# Antibody Fv against a Pseudomonadota FeS cluster biogenesis domain-containing protein

Target sequence: MFKITPEAAMQIKKNNTDNLPLRVAAKYEEDGSIHYGMGFDDRGLDEDITIKSEGIDIVIEASSIPILNDTTLDYAKLDGDDQSFIFINPKDPNYKAPTE

Starting Fv, with each chain numbered sequentially (H: heavy, L: light, target residues unprefixed): VH: DVQLQESGPSLVKPSQTLSLTCSVTGDSITRRSWSWIRKFPGNRLEYMGYVSYEGKTYYNPSLKSRISITRDTSKNQYYLDLNSVTTEDTATYYCANGRGEYWGQGTLVTVSA VL: DIVLTQSPATLSVTPGNSVSLSCRASQSDDGFVHWYQQKSHESPRLLIKANAYLDSGIPSRFSGSGSGTDFTLSINSVETEDFGMYFCQQKHNKLSTFGGGTKLEIK

A model of the two together, with the target as the first chain:
């Protein structure tokens, strides 16, 4: 299932000045890599779903549900970068496992 | 809190048009999609169709020539019209939002002479 | 055109025991199922979204699993308020189909 970390939830709350659900999406690119999208929006298609993780309402686009299965949205450093949102997805060819 | 309530006749004669209203409170009907579902005797559910938040309609092909779903955004209501009914259209009719999170209480419509 | 077949048609269980309800789709697709409960004289209630996500306020004794053509609703330690009808639903190409339902009854 898709979920977010407490760290991601804290940063989402800071960014969510209009108190809207977080919308997430994912799409395979032609090279097999995954492109992720996120934003604040409460409108969606009937086939989209709404979930709650770490107190955040999240809308998942229907076509993204299989892609985002077993994915975790985190807010962390990756390889020495500044903190950013990262999608930790074992199916992503660019996936790097956490150091522990 | 979003609430839905069906209203309309409980008895309709064969060959007539079955007309139902769903009144929505707690949100604007332009923010969601809205559907009609019916339950036949014997506990079989049939999805009839929906109107999207943009106002587009989508109908079950088995009903396509007989069904119409419309809405009135100023009254916050949406409607079902089912033409040329027969006794096989006897069912409990439900309105619901498209994601199935909110349902009306249901209304039994009997088609009988 | 997807047909959803639910089995068994009726399932008798003693409260406190666990059960699993089956929903099978006629075609394998990227689709997923939603699960509804309907008690006598009540409207359907959404339980599980997209195979496995519990709807808000649904007890954790309910769970869902499955993929492809085979989907399962599980109830751990059935309570007396759980008896009633259970339906699976699949949305595909802007339309929706319900399964025939499973009746969960007290034994």
């Amino acid at each position: 299932m898709f979920k977010i970390t407490p760290e991601a939830a804290m940063q989402i709350k800071k960014n969510n000045t209009d108190n809207l659900p977080l919308r997430v999406a994912a799409k395979y690119e032609e090279d097999g890599s995954i492109h992720y999208g996120m934003g604040f929006d409460d409108r969606g298609l009937d086939e989209d779903i709404t979930i709650k993780s770490e107190g955040i309402d999240i809308v998942i686009e229907a076509s993204s549900i299989p892609i985002l299965n077993d994915t975790t949205l985190d807010y962390a450093k990756l390889d020495g970068d500044d903190q950013s949102f990262i999608f930790i997805n074992p199916k992503d060819p660019n996936y790097k496992a956490p150091t522990e | 809190d979003v609430q839905l309530q069906e209203s309309g006749p409980s008895l309709v004669k064969p060959s007539q048009t079955l007309s139902l209203t769903c009144s929505v409170t707690g949100d604007s009907i332009t923010r969601r999609s809205w559907s009609w579902i019916r339950k036949f005797p014997g506990n079989r559910l049939e999805y009839m169709g929906y109107v999207s938040y943009e106002g587009k309609t989508y109908y079950n092909p088995s009903l396509k020539s007989r069904i119409s779903i419309t809405r009135d955004t100023s009254k916050n209501q949406y409607y079902l019209d089912l033409n040329s009914v027969t006794t096989e259209d006897t069912a409990t009719y439900y309105c619901a939002n498209g994601r199935g999170e909110y349902w009306g209480q249901g209304t039994l419509v009997t088609v009988s002479a | 055109d997807i047909v959803l077949t639910q089995s068994p048609a009726t399932l008798s269980v003693t409260p406190g025991n666990s059960v699993s309800l089956s929903c099978r789709a006629s075609q394998s697709d990227d689709g997923f199922v939603h699960w509804y409960q309907q008690k006598s004289h009540e409207s359907p209630r959404l339980l599980i979204k997209a195979n496995a996500y519990l709807d808000s306020g649904i007890p954790s004794r309910f769970s869902g699993s499955g993929s492809g053509t085979d989907f399962t609703l599980s109830i751990n330690s059935v309570e007396t308020e759980d008896f009633g009808m259970y339906f699976c639903q699949q949305k595909h190409n802007k339309l929706s189909t319900f399964g025939g339902g499973t009746k969960l009854e007290i034994k």

All structures and changes in binding described here were computed, not measured.

## The CDR-H2 and CDR-L2 tyrosines

The first variant, H:Tyr53Trp, enlarged a CDR-H2 ring that rested against Arg43. It was predicted to be tolerated, with no clear gain, so the starting design remained the reference. Tryptophan kept Arg43 and also reached Gly44, suggesting room for a larger ring.

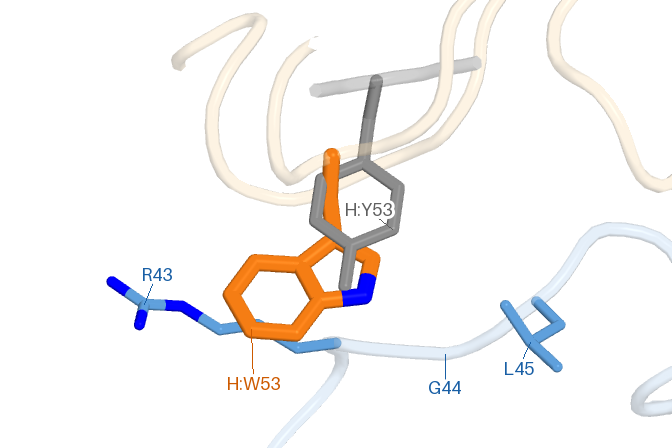
H:Tyr53Trp beside Arg43, Gly44 and Leu45, with the old side chain gray, the new one orange and target residues blue. Throughout, dashed lines are the polar contacts of just the one model drawn; the text goes by what most predictions agree on, which may be fewer bonds.

L:Tyr53His replaced a CDR-L2 tyrosine that packed against Met1, Ile49 and Ile51 and hydrogen-bonded to the Phe2 backbone. Predicted affinity decreased sharply, and the change was dropped. The complex could not be modelled reliably, but histidine was probably too short and polar for this hydrophobic patch.

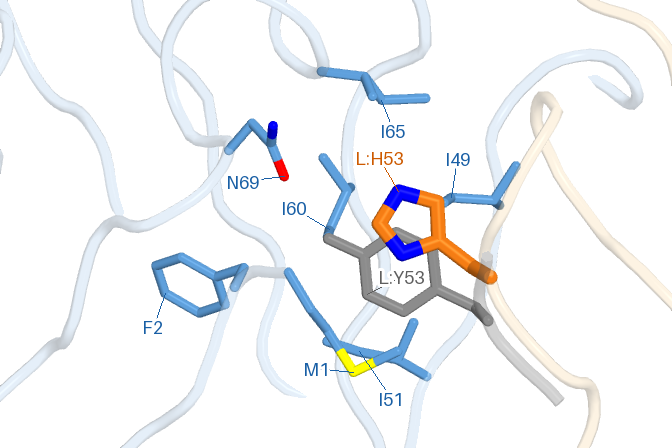
L:Tyr53His with Met1, Phe2, Ile49 and Ile51.

L:Tyr53Trp put a larger ring against the same residues. This was predicted to be highly damaging and was not kept. No dependable binding mode emerged. Tryptophan is amply hydrophobic, so the site likely required tyrosine's shape, its hydroxyl, or both.

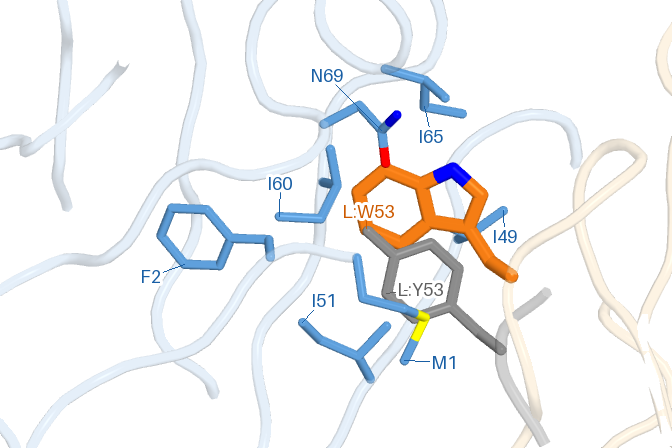
L:Tyr53Trp with Met1, Phe2, Ile49 and Ile51.

## CDR-H3 and the surrounding loops

H:Arg99Gln/L:Ala52Val changed a CDR-H3 arginine that touched Asp46 and hydrogen-bonded to Thr50, along with a CDR-L2 alanine against Met1. The pair was expected to enhance affinity and became the reference. H:Gln99 lay against Asp48 and bonded to its backbone, L:Val52 stayed on Met1, and H:Ser33 gained a bond to the Asp46 backbone. Glutamine's amide suits exposed backbone and valine offers more nonpolar surface, so either could have contributed.

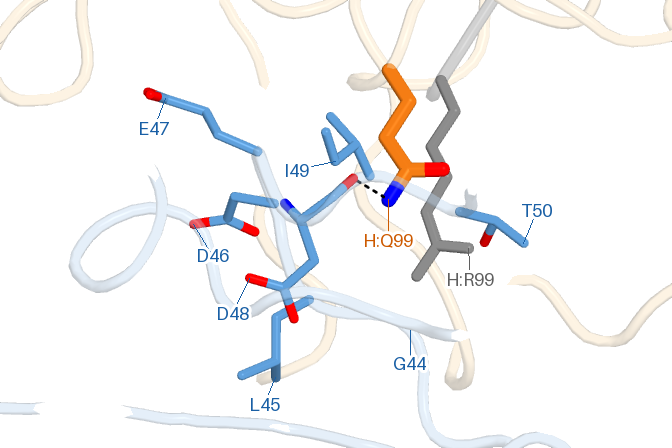
H:Arg99Gln near Asp46, Asp48 and Thr50.

L:Asp55Asn neutralized a CDR-L2 residue with no lasting target contact. It was predicted to be advantageous and was carried forward. Asparagine made no lasting contact either, while H:Tyr53 shifted from Leu45 to Gly44. The contacts did not explain the gain, though less negative charge may suit this acidic target.

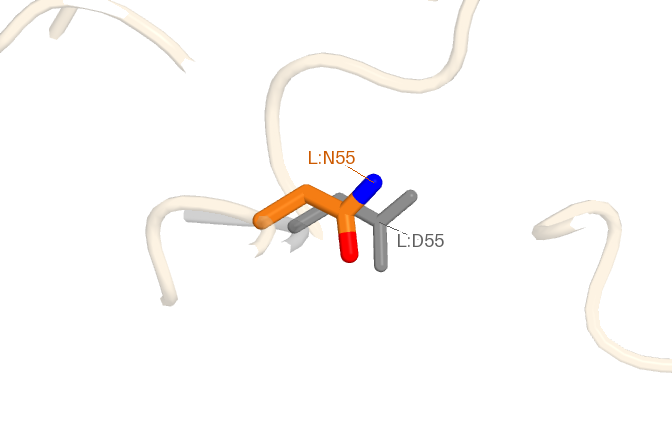
L:Asp55Asn, with no target residue near enough to draw.

H:Gln99Arg/L:Asp30Glu replaced the glutamine on Asp48 and lengthened a CDR-L1 aspartate that grazed Pro66. Predicted affinity decreased, and the reference stood. Arginine kept the Asp48 contacts and regained Thr50, and glutamate still only brushed Pro66. H:Ser33 lost its packing on Asp46, a possible cost that could not be assigned to either change.

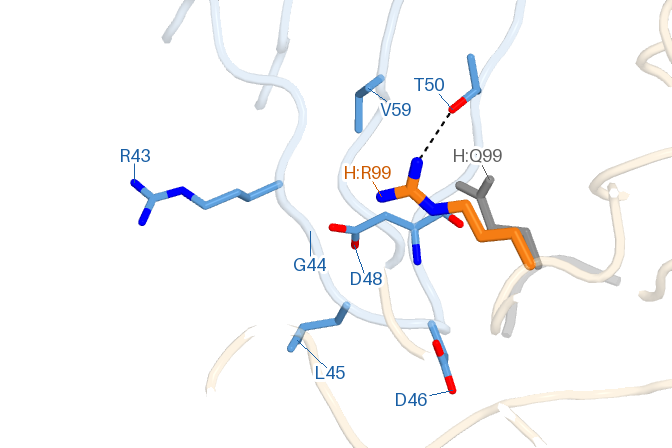
H:Gln99Arg near Asp46, Asp48 and Thr50.

H:Gln99Ser/L:Tyr53Thr shortened both the residue on Asp48 and the tyrosine on the hydrophobic patch. The variant was expected to reduce affinity greatly and was set aside. Its placement was uncertain. Losing the ring may have sufficed, leaving serine's effect unknown.

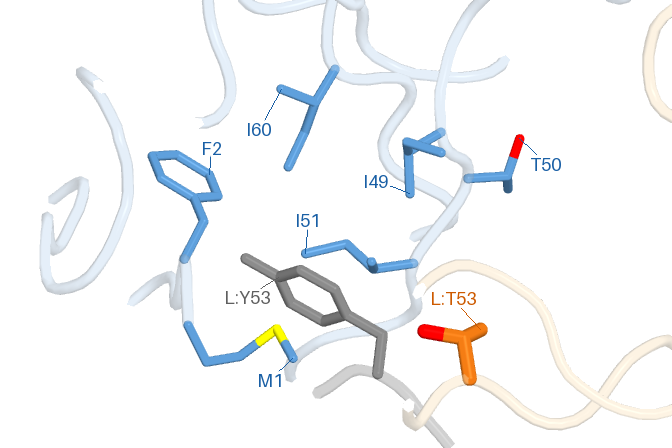
L:Tyr53Thr with Met1, Phe2, Ile49 and Ile51.

H:Gln99Arg was then made alone, again replacing the amide bonded to the Asp48 backbone. The prediction was that it was damaging, so glutamine stayed. Arginine touched Asp48 and bonded to Thr50, but the backbone bond disappeared, as did H:Tyr53's contact with Gly44. Arginine formed no salt bridge in any model at this position, and its length may have unsettled neighbouring contacts.

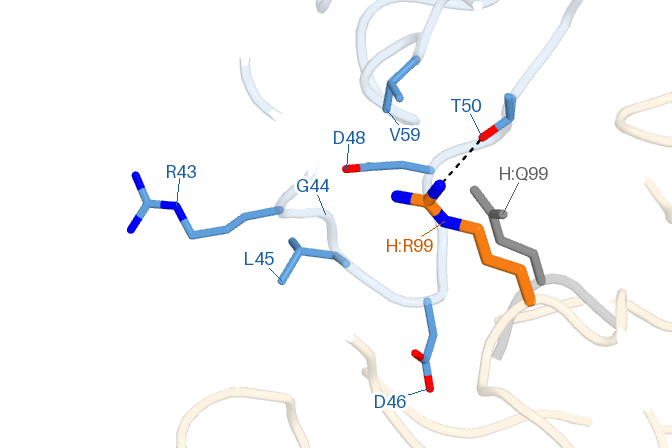
H:Gln99Arg beside Gly44, Asp48 and Thr50.

H:Arg32Gly/H:Gly98Val/L:His92Lys altered a CDR-H1 arginine that skimmed Leu45, a CDR-H3 glycine that skimmed Asp46, and a CDR-L3 histidine without steady contact. Predicted affinity increased substantially, making this the reference. H:Val98 packed against Glu47, while H:Gly32 and L:Lys92 had little or no contact. H:Ser33 gained a bond to the Leu45 backbone, H:Tyr50 bonded to Asp46, and H:Tyr53 reached Leu45, although H:Gln99 no longer packed on Asp48. Together, the changes seemed to seat the target's acidic loop more snugly.

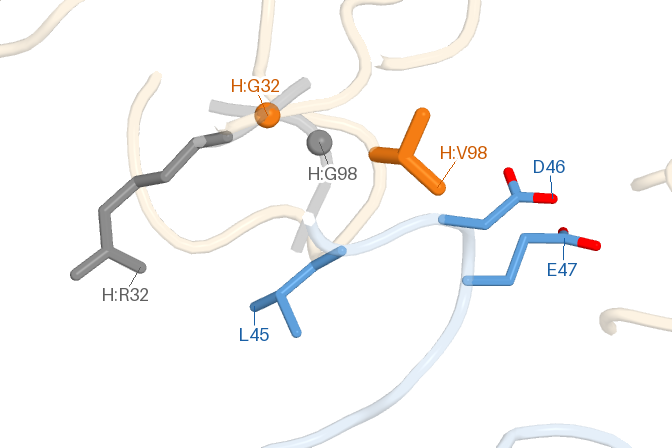
H:Gly98Val/H:Arg32Gly beside Leu45, Asp46 and Glu47.

## The acidic loop, the hydrophobic patch and Pro66

H:Tyr53Arg/L:Tyr53Ile removed one ring lying along Gly44, Leu45 and Asp46 and another covering Met1, Ile49 and Ile51. A large decrease in affinity was predicted, and neither change was kept. No reliable complex was obtained. Isoleucine could not supply the Phe2 hydrogen bond, one plausible cause.

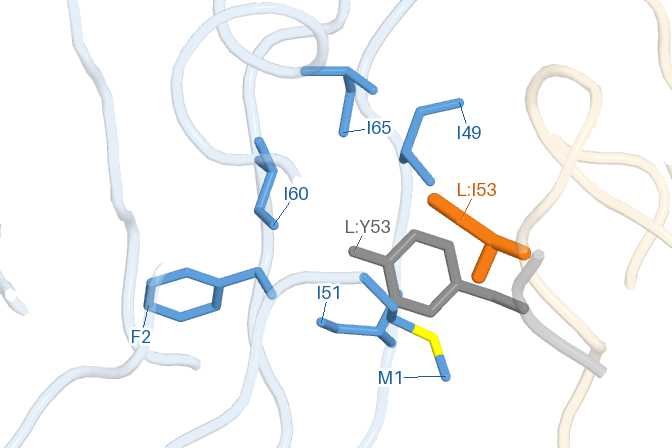
L:Tyr53Ile with Met1, Phe2, Ile49 and Ile51.

H:Ser33Lys/L:Asp30Asn/L:Gly31Leu changed a CDR-H1 serine that bonded to the Leu45 backbone and touched Asp46, plus CDR-L1 residues that respectively packed on and grazed Pro66. The combination was predicted to be severely damaging and was discarded. With no trustworthy structure, crowding by lysine or leucine remained only a guess.

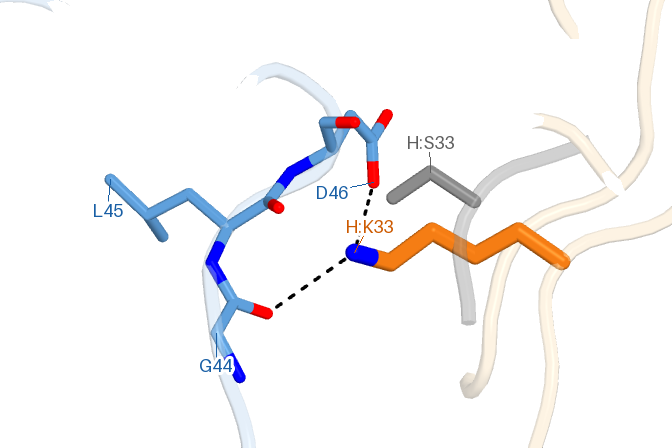
H:Ser33Lys beside Gly44, Leu45 and Asp46.

H:Arg31Gly/H:Ser33Ala trimmed that serine and a CDR-H1 arginine that formed a salt bridge with Asp42 and bonded to the Asp42 and Leu45 backbones. This was expected to reduce affinity markedly, and the reference was retained. Glycine made no steady contact, alanine kept only Asp46, and H:Tyr50 and H:Tyr53 lost packing. A new L:Lys91 contact with Glu47 apparently could not replace the polar anchors.

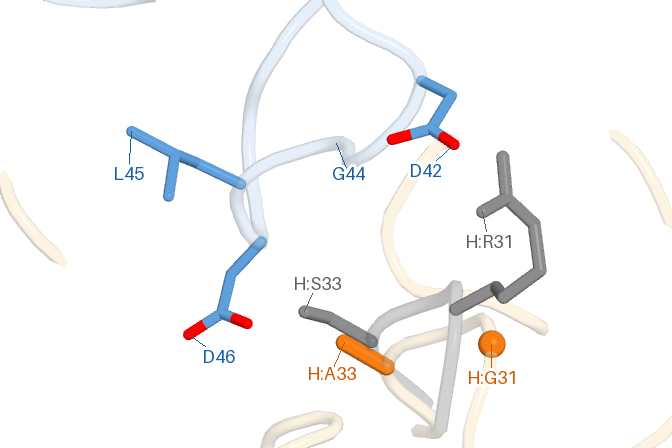
H:Arg31Gly/H:Ser33Ala with Asp42, Leu45 and Asp46.

H:Tyr50His shrank a CDR-H2 residue that bonded to Asp46 and packed against Asp46 and Glu47. Predicted affinity decreased steeply, so tyrosine was kept. Histidine still bonded to Asp46, as H:Ser33 now did, but its packing vanished, H:Arg31 lost its backbone bonds and H:Tyr53 left Asp46. The larger ring probably helped position the whole loop.

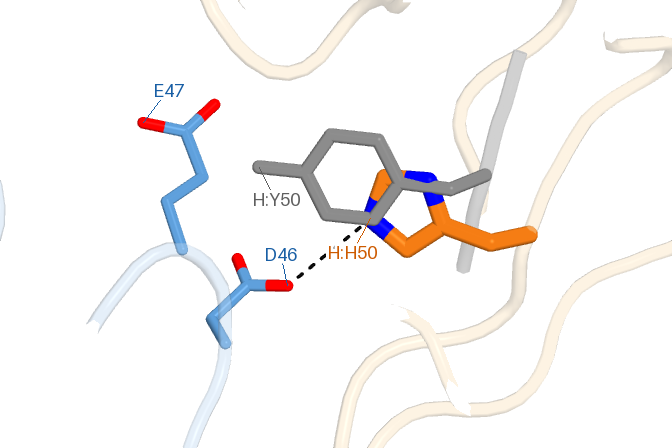
H:Tyr50His beside Asp46 and Glu47.

H:Gly32Gln/L:Tyr53Phe added a side chain where glycine brushed Leu45 and removed the hydroxyl that bonded to Phe2. The pair was predicted to be very damaging and went no further. The binding mode was unresolved. The result was consistent with a need for the hydroxyl, but glutamine could also have interfered.

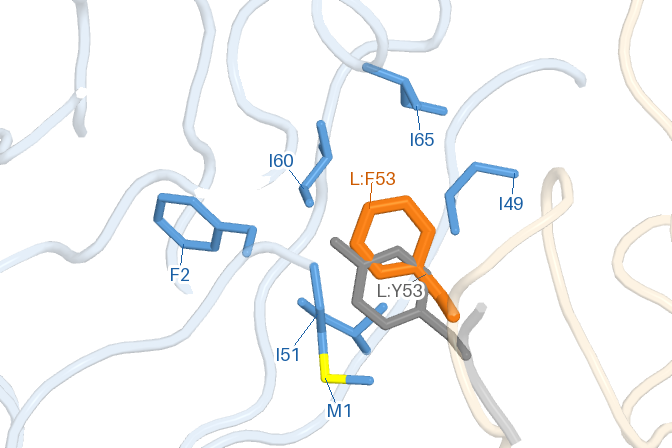
L:Tyr53Phe with Met1, Phe2, Ile49 and Ile51.

H:Arg31Asp/L:Asp30Met/L:Tyr53Val reversed the charge facing Asp42 and replaced residues on Pro66 and the hydrophobic patch. Affinity was expected to be much reduced, and the reference held. No convincing arrangement was found. Repulsion from Asp42 and loss of the ring were both plausible causes.

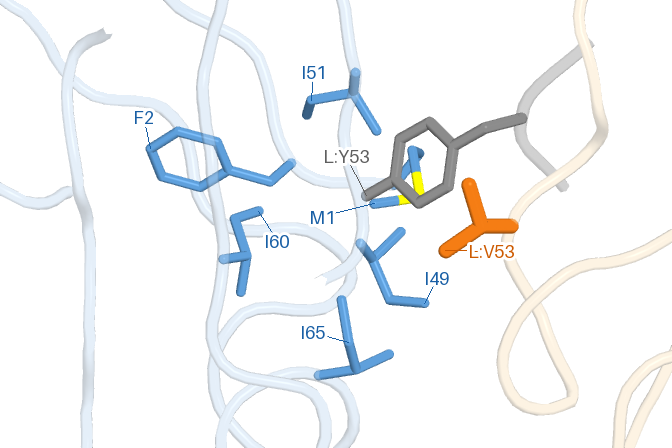
L:Tyr53Val with Met1, Phe2, Ile49 and Ile51.

L:Asp30Gly removed only the side chain resting on Pro66. Predicted affinity decreased greatly, and aspartate stayed. Glycine scarcely reached Pro66. Across the interface, H:Val98 and H:Gln99 gained contacts, but H:Arg31 and H:Ser33 each lost a bond to Leu45 and H:Tyr50 left Glu47. The small local loss hardly explained the result, although a more flexible CDR-L1 may have shifted the Fv.

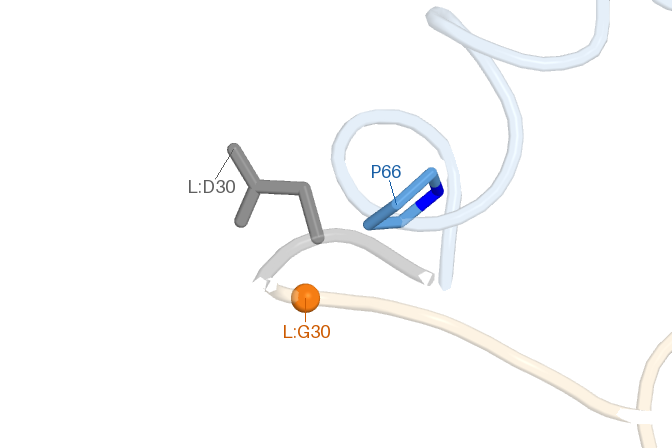
L:Asp30Gly beside Pro66.

H:Tyr50Phe/L:Tyr53Val/L:Lys94Arg removed the hydroxyl bonded to Asp46 and the ring on the hydrophobic patch, and replaced a CDR-L3 lysine that formed a salt bridge with Asp46 and a backbone bond to Glu47. The variant was predicted to be strongly damaging and was not adopted. Its structure was too uncertain to read, though both lost tyrosines were likely suspects.

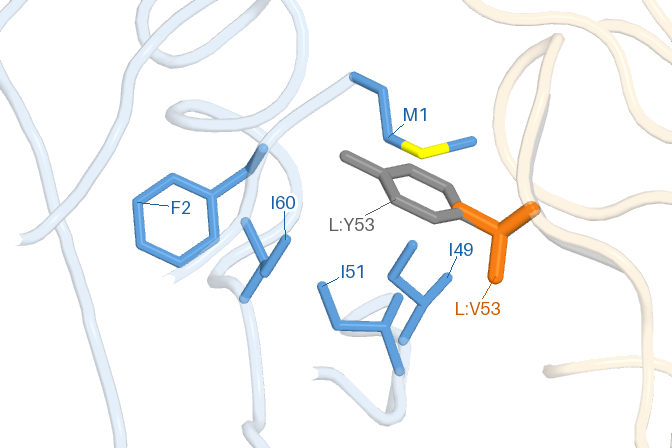
L:Tyr53Val, laid onto the reference's pose, with Met1, Phe2, Ile49 and Ile51.

## What the target wants from a binder

The best design carried H:Arg32Gly/H:Gly98Val/H:Arg99Gln/L:Ala52Val/L:Asp55Asn/L:His92Lys. Its interface was confidently modelled, and its predicted affinity was far above that of the starting Fv.

Final sequence: VH: DVQLQESGPSLVKPSQTLSLTCSVTGDSITRGSWSWIRKFPGNRLEYMGYVSYEGKTYYNPSLKSRISITRDTSKNQYYLDLNSVTTEDTATYYCANVQGEYWGQGTLVTVSA VL: DIVLTQSPATLSVTPGNSVSLSCRASQSDDGFVHWYQQKSHESPRLLIKANVYLNSGIPSRFSGSGSGTDFTLSINSVETEDFGMYFCQQKKNKLSTFGGGTKLEIK

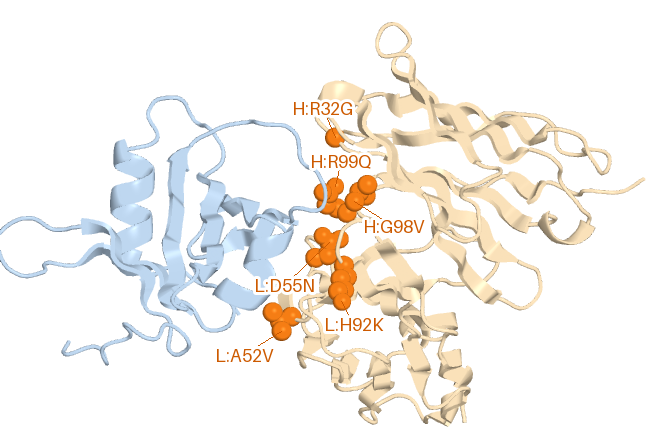
The final complex, with the target pale blue, the binder pale orange and side chains that differ from the start as orange spheres.

On the hydrophobic patch of Met1, Ile49 and Ile51, the predictions favored L:Tyr53, which combined ring packing with a bond to the Phe2 backbone. Every variant replacing it fared far worse, although only histidine and tryptophan were tested alone.

Along the acidic loop from Asp42 to Asp48, they favored positive charges placed to form salt bridges: H:Arg31 with Asp42, L:Lys94 with Asp46 and L:Lys91 with Glu47, the last never varied. They also favored small or neutral backbone partners at H:Ser33 and H:Gln99, and ring packing from H:Tyr50 and H:Tyr53. H:Gly32, H:Val98 and L:Lys92 were supported only as a set, and L:Val52 only alongside H:Gln99. At the edges, L:Asp30 on Pro66 and a neutral L:Asn55 were preferred.

The predictions argued against replacing L:Tyr53, shrinking H:Tyr50, stripping the CDR-H1 anchors, putting glycine at L:30, or placing arginine at H:99 merely because the target is acidic.